Designing a Minibinder Against a Bacillaceae Pullulanase

The target is a pullulanase from Bacillaceae, or possibly one domain of it, and the binder is a 79-residue miniprotein.

Target sequence: MNITDHKLEKVADPFGILEGDRYEYHLFAAVDEDDDLYSAEGFYIRVLYVVTETEKKIAGLFLHNRADDSVLDFELEDDEIELVQEYCDIHLNA

Starting binder: GNGYMKIEVSVVVKELPKGRKEYFLRVVIEREGEEPEIYNYTMEKRPSKEFQKKALRKVAKFYKEPKEKLEKLLKKIDQ

Modelled complex:
């Protein structure tokens, strides 16, 4: 799995209801044609990324079909989740 | 003030494939003559009544709402 592009938005919380800063990522990724995630339409990963004083973590992760935005019933493997977390962390610090 | 201000805190549930669910805490602020302000906070799990009350208190503090109005709103969450 290779992340090729992204969109990023900081989630507004003017009332301070939630702890930490929250970011919604849309990650556009490519996979090999023999991967179960492969489709001609492609997919993107919607990630809720949370940054507090003590941690940075994925608080939500959903795969979507790029053609119709429908939620896909797939789970990422641990190494793919680590790649996503590293990507999200790097792009907030840039 | 600007007339009536209505504050509502609620839980919204979105159904996903294979019985999965996505939960949101929703905050709606309405004022006469203005479009509603709507905030949907994605939640890892269903917000408890206590979490909803905590959120309501924070919103009420932000707008400096009277204690009597806040107490009525809190009672609705308990019901």
């Amino acid at each position: 799995m290779n992340i090729t592009d992204h969109k990023l938005e900081k989630v507004a919380d003017p009332f301070g209801i939630l702890e930490g800063d929250r970011y919604e990522y849309h990650l556009f990724a490519a996979v090999d044609e023999d991967d179960d995630l492969y489709s001609a339409e492609g997919f993107y990963i919607r990630v809720l990324y949370v940054v507090t004083e003590t941690e940075k973590k994925i608080a939500g992760l959903f795969l979507h079909n790029r053609a119709d935005d429908s939620v896909l019933d797939f789970e990422l493997e641990d190494d793919e989740i680590e790649l996503v977390q590293e990507y999200c962390d790097i792009h907030l610090n840039a | 003030g600007n007339g009536y201000m209505k504050i509502e805190v609620s839980v919204v549930v979105k159904e996903l494939p294979k019985g999965r669910k996505e939960y949101f805490l929703r905050v709606v602020i309405e004022r006469e003559g203005e479009e509603p302000e709507i905030y949907n906070y994605t939640m890892e799990k269903r917000p408890s009544k206590e979490f909803q009350k905590k959120a309501l208190r924070k919103v009420a503090k932000f707008y400096k709402e009277p204690k009597e109005k806040l107490e009525k709103l809190l009672k609705k969450i308990d019901q």

The site combines a target loop spanning Val11 to Leu18, another spanning Val71 to Phe74, and strands bearing Arg22, Arg46, Leu48, Lys57 and Ala59 to Phe62. All structures are predicted, and every verdict on binding comes from scoring those models, not from measurement. Each variant is compared with the parent sequence, the best design so far. Mutations are always in the binder.

1. Q: What follows from Thr42→Gln and Phe62→Tyr? Thr42, in the third strand, touches target Leu48; the binder's Phe62, in the first helix, touches target Phe15. A: The pair is predicted to be helpful and enters the parent sequence. Gln42 keeps Leu48 and hydrogen-bonds to target Arg46, while Tyr62 adds target Pro14. Either side chain's longer reach could explain the gain.

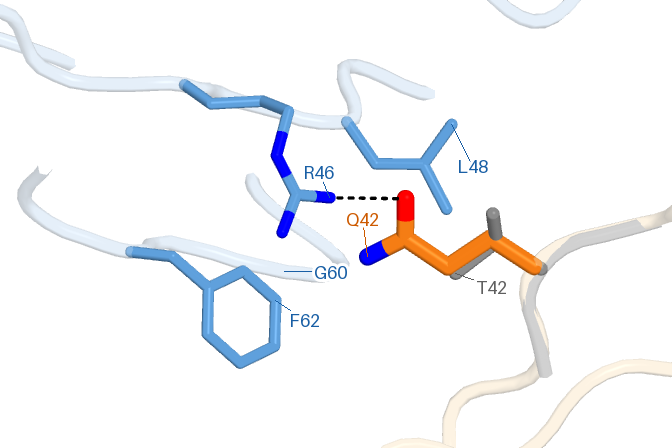
Thr42→Gln near target Arg46, Leu48 and Phe62, with the old side chain gray, the new one orange and target residues blue. Throughout, dashed lines are the polar contacts of just the one model drawn; the discussion ignores those that don't recur across predictions.

2. Q: How do Glu22→Tyr and Tyr63→Leu fare? Glu22, in the second strand, forms a salt bridge with target Arg46 and touches target Phe62; helical Tyr63 meets target Phe15. A: The score is about level, so the parent stays. Tyr22 retains only Phe62, and Leu63 has no stable contact. New backbone hydrogen bonds between binder Lys18 and target Asp73 may offset the losses, though their salt bridge disappears.

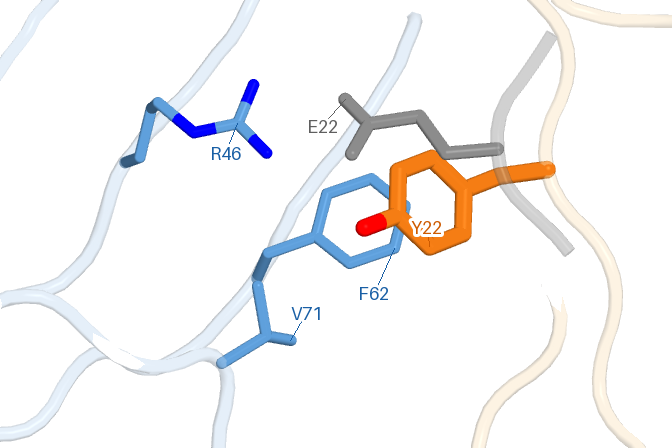
Glu22→Tyr beside target Arg46, Phe62 and Val71.

3. Q: What about Glu22→Leu with Glu44→Gln? Glu22 pairs with target Arg46, while Glu44, in a loop, pairs with target Lys57 and touches Ala59. A: This variant is inferior by the score. Both salt bridges vanish: Leu22 holds only target Phe62, and Gln44 grazes Ala59. Removing two acids opposite basic residues is the likely cost, though their shares are unknown.

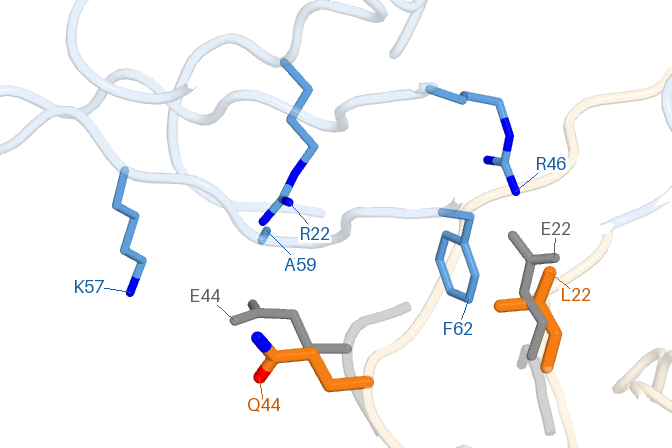
Glu22→Leu and Glu44→Gln with target Arg22, Arg46, Lys57, Ala59 and Phe62.

4. Q: What do Tyr39→Trp and Tyr41→Trp do in the third strand? Tyr39 rests on target Pro14 and Phe15; Tyr41 hydrogen-bonds to target Asp13 and touches Ile17 and Leu18. A: Superior by the score, this becomes the parent sequence. Trp39 adds target Ala12, and Trp41 trades Asp13 for Phe15 and a hydrogen bond to the Ala12 backbone. The broader rings probably cover this largely nonpolar loop better, despite some contacts lost elsewhere.

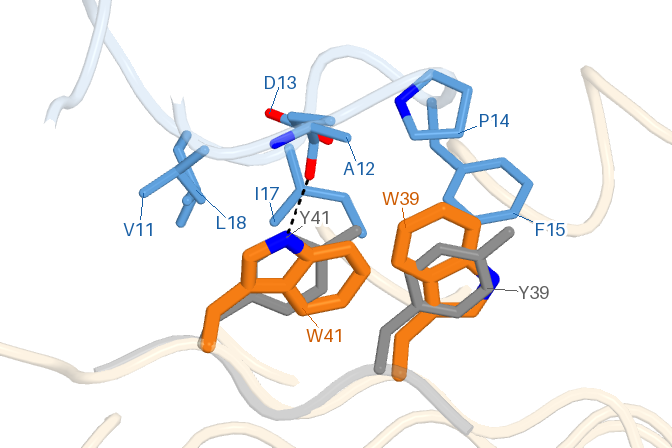
Tyr39→Trp and Tyr41→Trp along target Ala12, Asp13, Pro14, Phe15, Ile17 and Leu18.

5. Q: In the first strand, Leu16 lies against target Phe62 and Val71; what does Leu16→Tyr bring? A: It is predicted to be helpful and is carried forward. Tyr16 has the same partners, so the contacts alone do not explain the gain. An aromatic ring may fit them more closely.

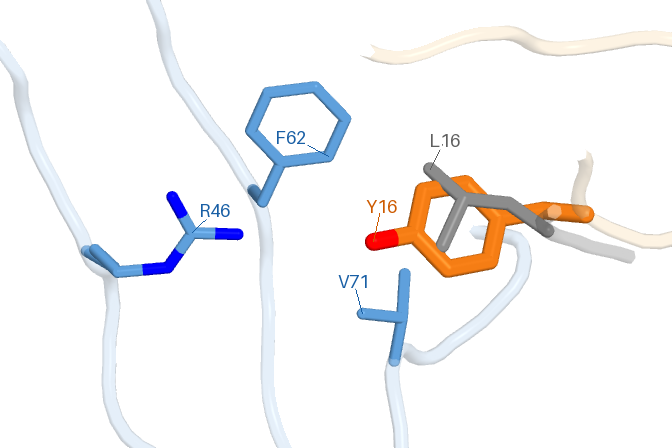
Leu16→Tyr near target Arg46, Phe62 and Val71.

6. Q: What happens with Arg20→Lys and Lys72→Glu? Arg20, in the second strand, hydrogen-bonds to the target Leu61 backbone and touches Phe62; Lys72, in the second helix, has no lasting target contact. A: The pair is predicted to be harmless but no better, and the parent stands. Lys20 keeps Phe62 without the hydrogen bond, suggesting that bond is dispensable. Glu72 stays uninvolved.

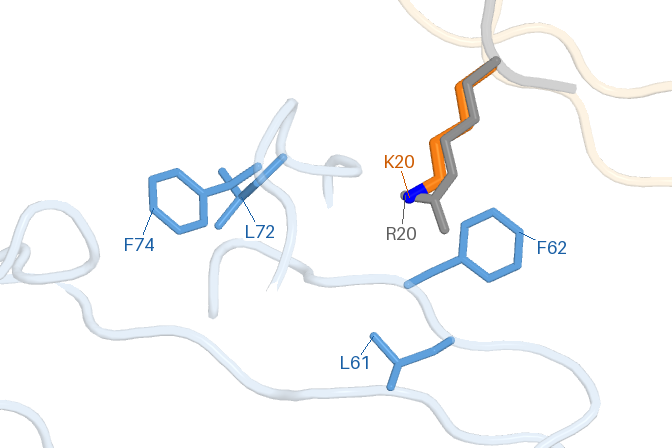
Arg20→Lys with target Leu61, Phe62, Leu72 and Phe74.

7. Q: What does Glu22→Val do alone, where the acid meets target Arg46 and Phe62? A: It is predicted to be very harmful. Val22 touches Phe62 but cannot form the salt bridge. That loss probably matters, yet the Tyr22 variant tolerated it, so valine's short reach may also count.

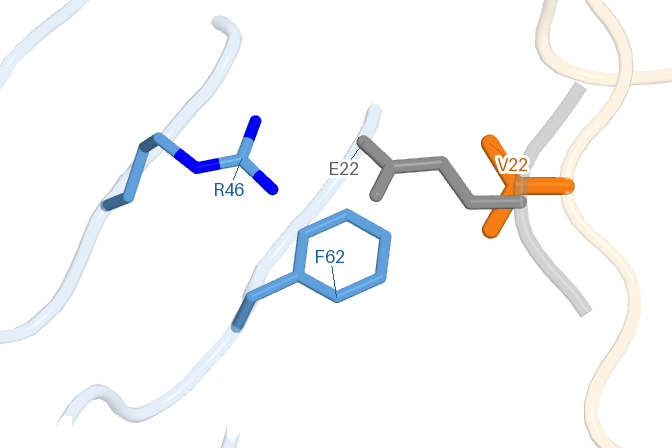
Glu22→Val facing target Arg46 and Phe62.

8. Q: How does Arg20→Glu combine with Glu22→Leu? Both original residues touch target Phe62, with Arg20 bonding to the Leu61 backbone and Glu22 to Arg46. A: The result is far inferior by the score. Glu20 has no stable contact, Leu22 lacks the salt bridge, and binder Tyr16 loses target Phe62. The whole patch seems to loosen, though neither mutation can be blamed alone.

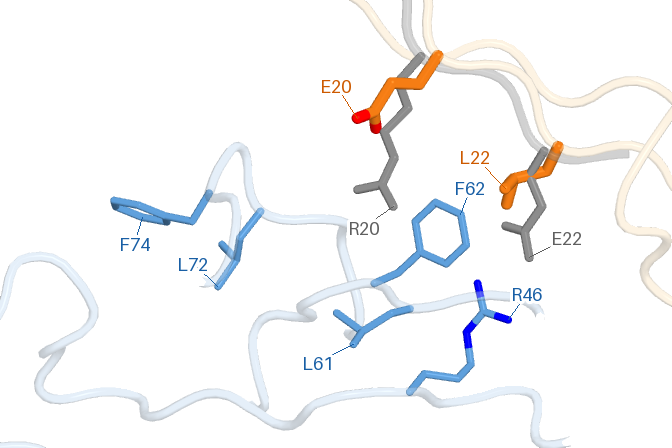
Arg20→Glu and Glu22→Leu near target Arg46, Leu61 and Phe62.

9. Q: Lys18, in a binder loop, forms a salt bridge with target Asp73; what comes of Lys18→Ala? A: The mutation is predicted to be harmless, without displacing the parent. Ala18 only brushes Asp73. The bridge apparently adds little, as is common for charge pairs exposed to water.

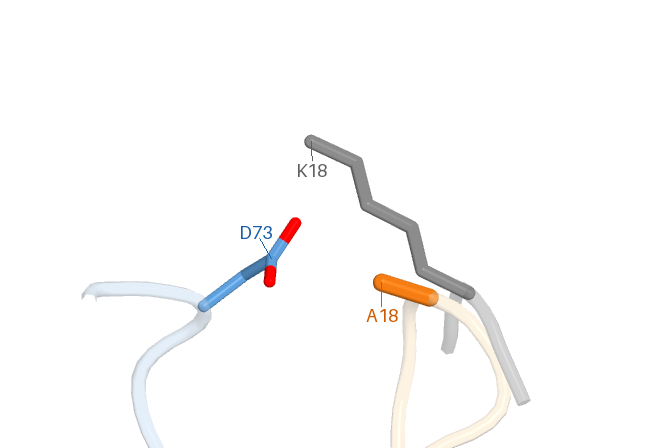
Lys18→Ala beside target Asp73.

10. Q: What is the effect of Trp41→Leu, where the ring bonds to the target Ala12 backbone and covers Phe15, Ile17 and Leu18? A: By the score, leucine is inferior. It keeps Ile17 and Leu18 but loses Phe15 and the hydrogen bond, while binder Gln42 loses its bond to target Arg46. Tryptophan's breadth and ring NH both seem useful.

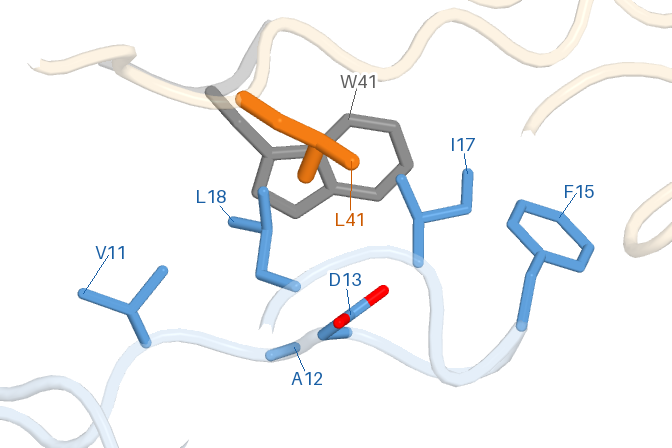
Trp41→Leu against target Ala12, Phe15, Ile17 and Leu18.

11. Q: Val59, in the first helix, touches target Phe15; how does Val59→Met compare? A: Methionine is predicted to be harmful. It reaches target Ile17 as well as Phe15, so the contacts give no obvious cause. The longer chain may crowd a snug space.

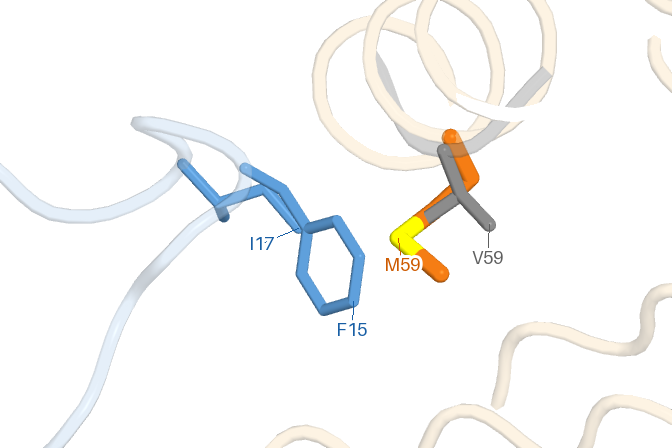
Val59→Met near target Phe15 and Ile17.

12. Q: And Lys58→Arg, where the helical lysine bonds to the target Gly16 backbone and leans on Gly16 and Ile17? A: The score hardly moves, and the parent is retained. Arg58 preserves the hydrogen bond and touches target Phe15 and Ile17. Either long, basic side chain appears to serve.

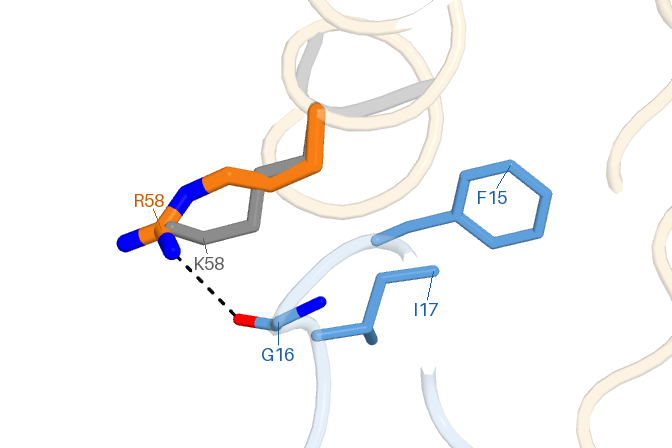
Lys58→Arg with target Phe15, Gly16 and Ile17.

13. Q: What results from Tyr16→Asp with Ala55→Trp? Tyr16 lies on target Phe62 and Val71, and helical Ala55 on target Ile17. A: The variant is far inferior by the score, and the model cannot place the binder reliably. A charge against nonpolar residues, a bulky ring in alanine's space, or both could be responsible.

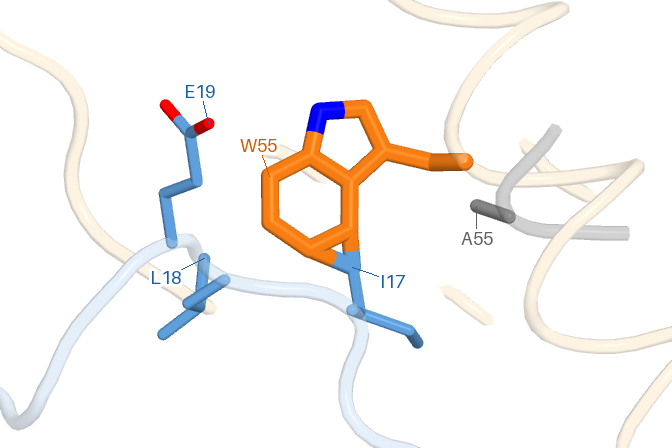
Ala55→Trp near target Ile17, Leu18 and Glu19.

14. Q: What does Arg20→Leu change, given arginine's contacts with the target Leu61 backbone and Phe62? A: It is predicted to be harmless, with no gain, so the parent stays. Leu20 still touches Phe62. Judging from this and the lysine and glutamate variants, that packing may matter more than positive charge or the hydrogen bond.

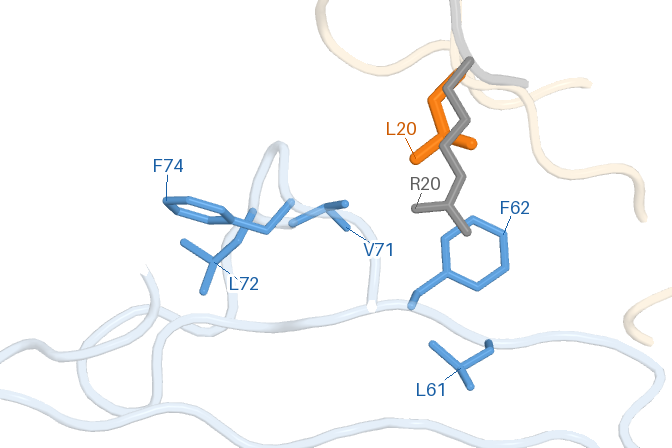
Arg20→Leu beside target Leu61, Phe62 and Val71.

15. Q: How do Trp41→Tyr and Gln42→Leu perform? Trp41 bonds to target Ala12 and covers Phe15, Ile17 and Leu18; Gln42 bonds to target Arg46 and touches Leu48. A: Together they are predicted to be harmful. Tyr41 meets target Asp13, Ile17 and Leu18 but misses Phe15, and Leu42 keeps only Leu48. Both hydrogen bonds are gone, a plausible cause that cannot be pinned on either position.

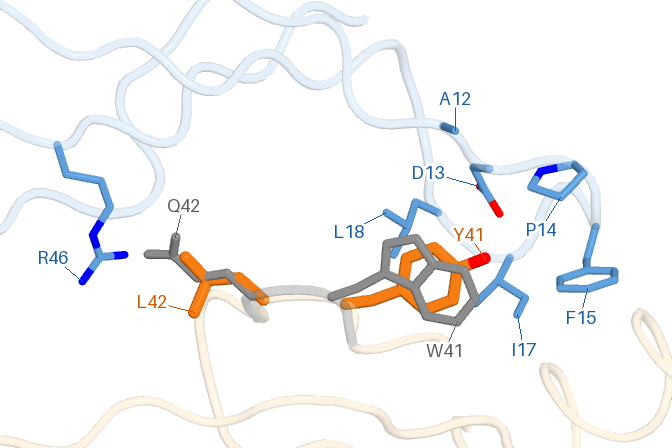
Trp41→Tyr and Gln42→Leu with target Ala12, Asp13, Phe15, Ile17, Leu18 and Arg46.

16. Q: What does Val59→Phe do to valine's spot against target Phe15? A: Phenylalanine is far inferior by the score. It touches target Phe15 and Ile17, but binder Trp39, Trp41 and Tyr63 all lose Phe15. As suspected with methionine, extra bulk probably disrupts the fit around that ring.

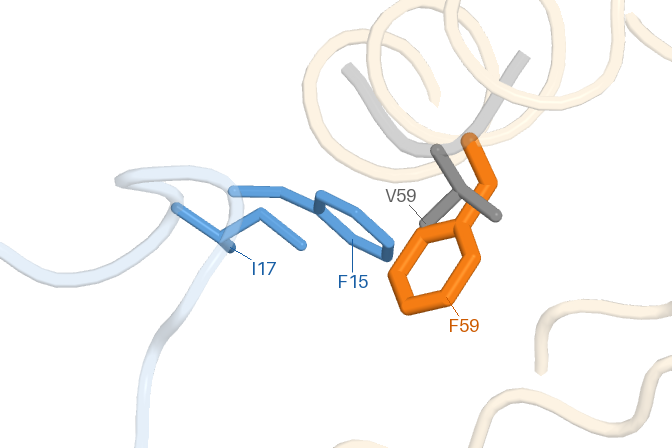
Val59→Phe against target Phe15 and Ile17.

The best design is variant 5, carrying Leu16→Tyr, Tyr39→Trp, Tyr41→Trp, Thr42→Gln and Phe62→Tyr. It is far superior to the start by the score, and its interface is modelled with confidence.

Final binder: GNGYMKIEVSVVVKEYPKGRKEYFLRVVIEREGEEPEIWNWQMEKRPSKEFQKKALRKVAKYYKEPKEKLEKLLKKIDQ

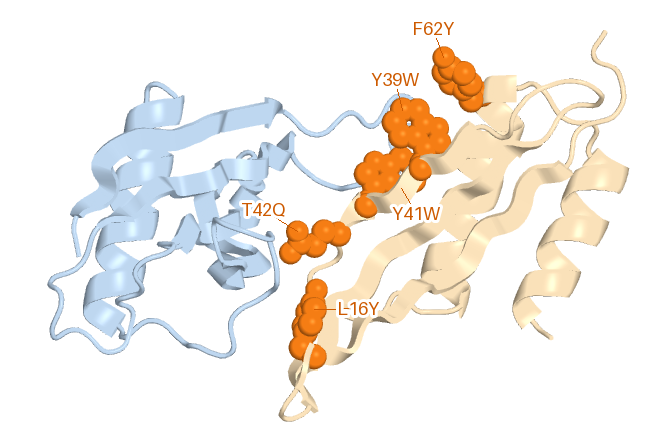
The final complex, with the target pale blue, the binder pale orange and side chains that differ from the start as orange spheres.

Q: What does this target want from a binder? A: The predictions favor aromatic cover over the target loop around Phe15 and Ile17. Binder Trp41 supplies both packing and a backbone hydrogen bond, accompanied by Trp39, Tyr62 and Tyr63, although those three were never changed alone. Position 59 does best with compact valine, and alanine is the cautious choice at 55.

Around target Phe62, the predictions favor tyrosine at binder position 16, glutamate at 22 to pair with target Arg46, and a side chain at 20 that maintains packing, such as arginine, lysine or leucine. Gln42 and Glu44 suit the target's basic strand residues, though the evidence comes from paired mutations. Binder position 18 tolerates alanine, and 58 accepts lysine or arginine.

The models argue against extra bulk at 59, leucine at 41 and valine or leucine at 22. Acids at 16 or 20 and tryptophan at 55 are also suspect, though each appears only alongside another mutation.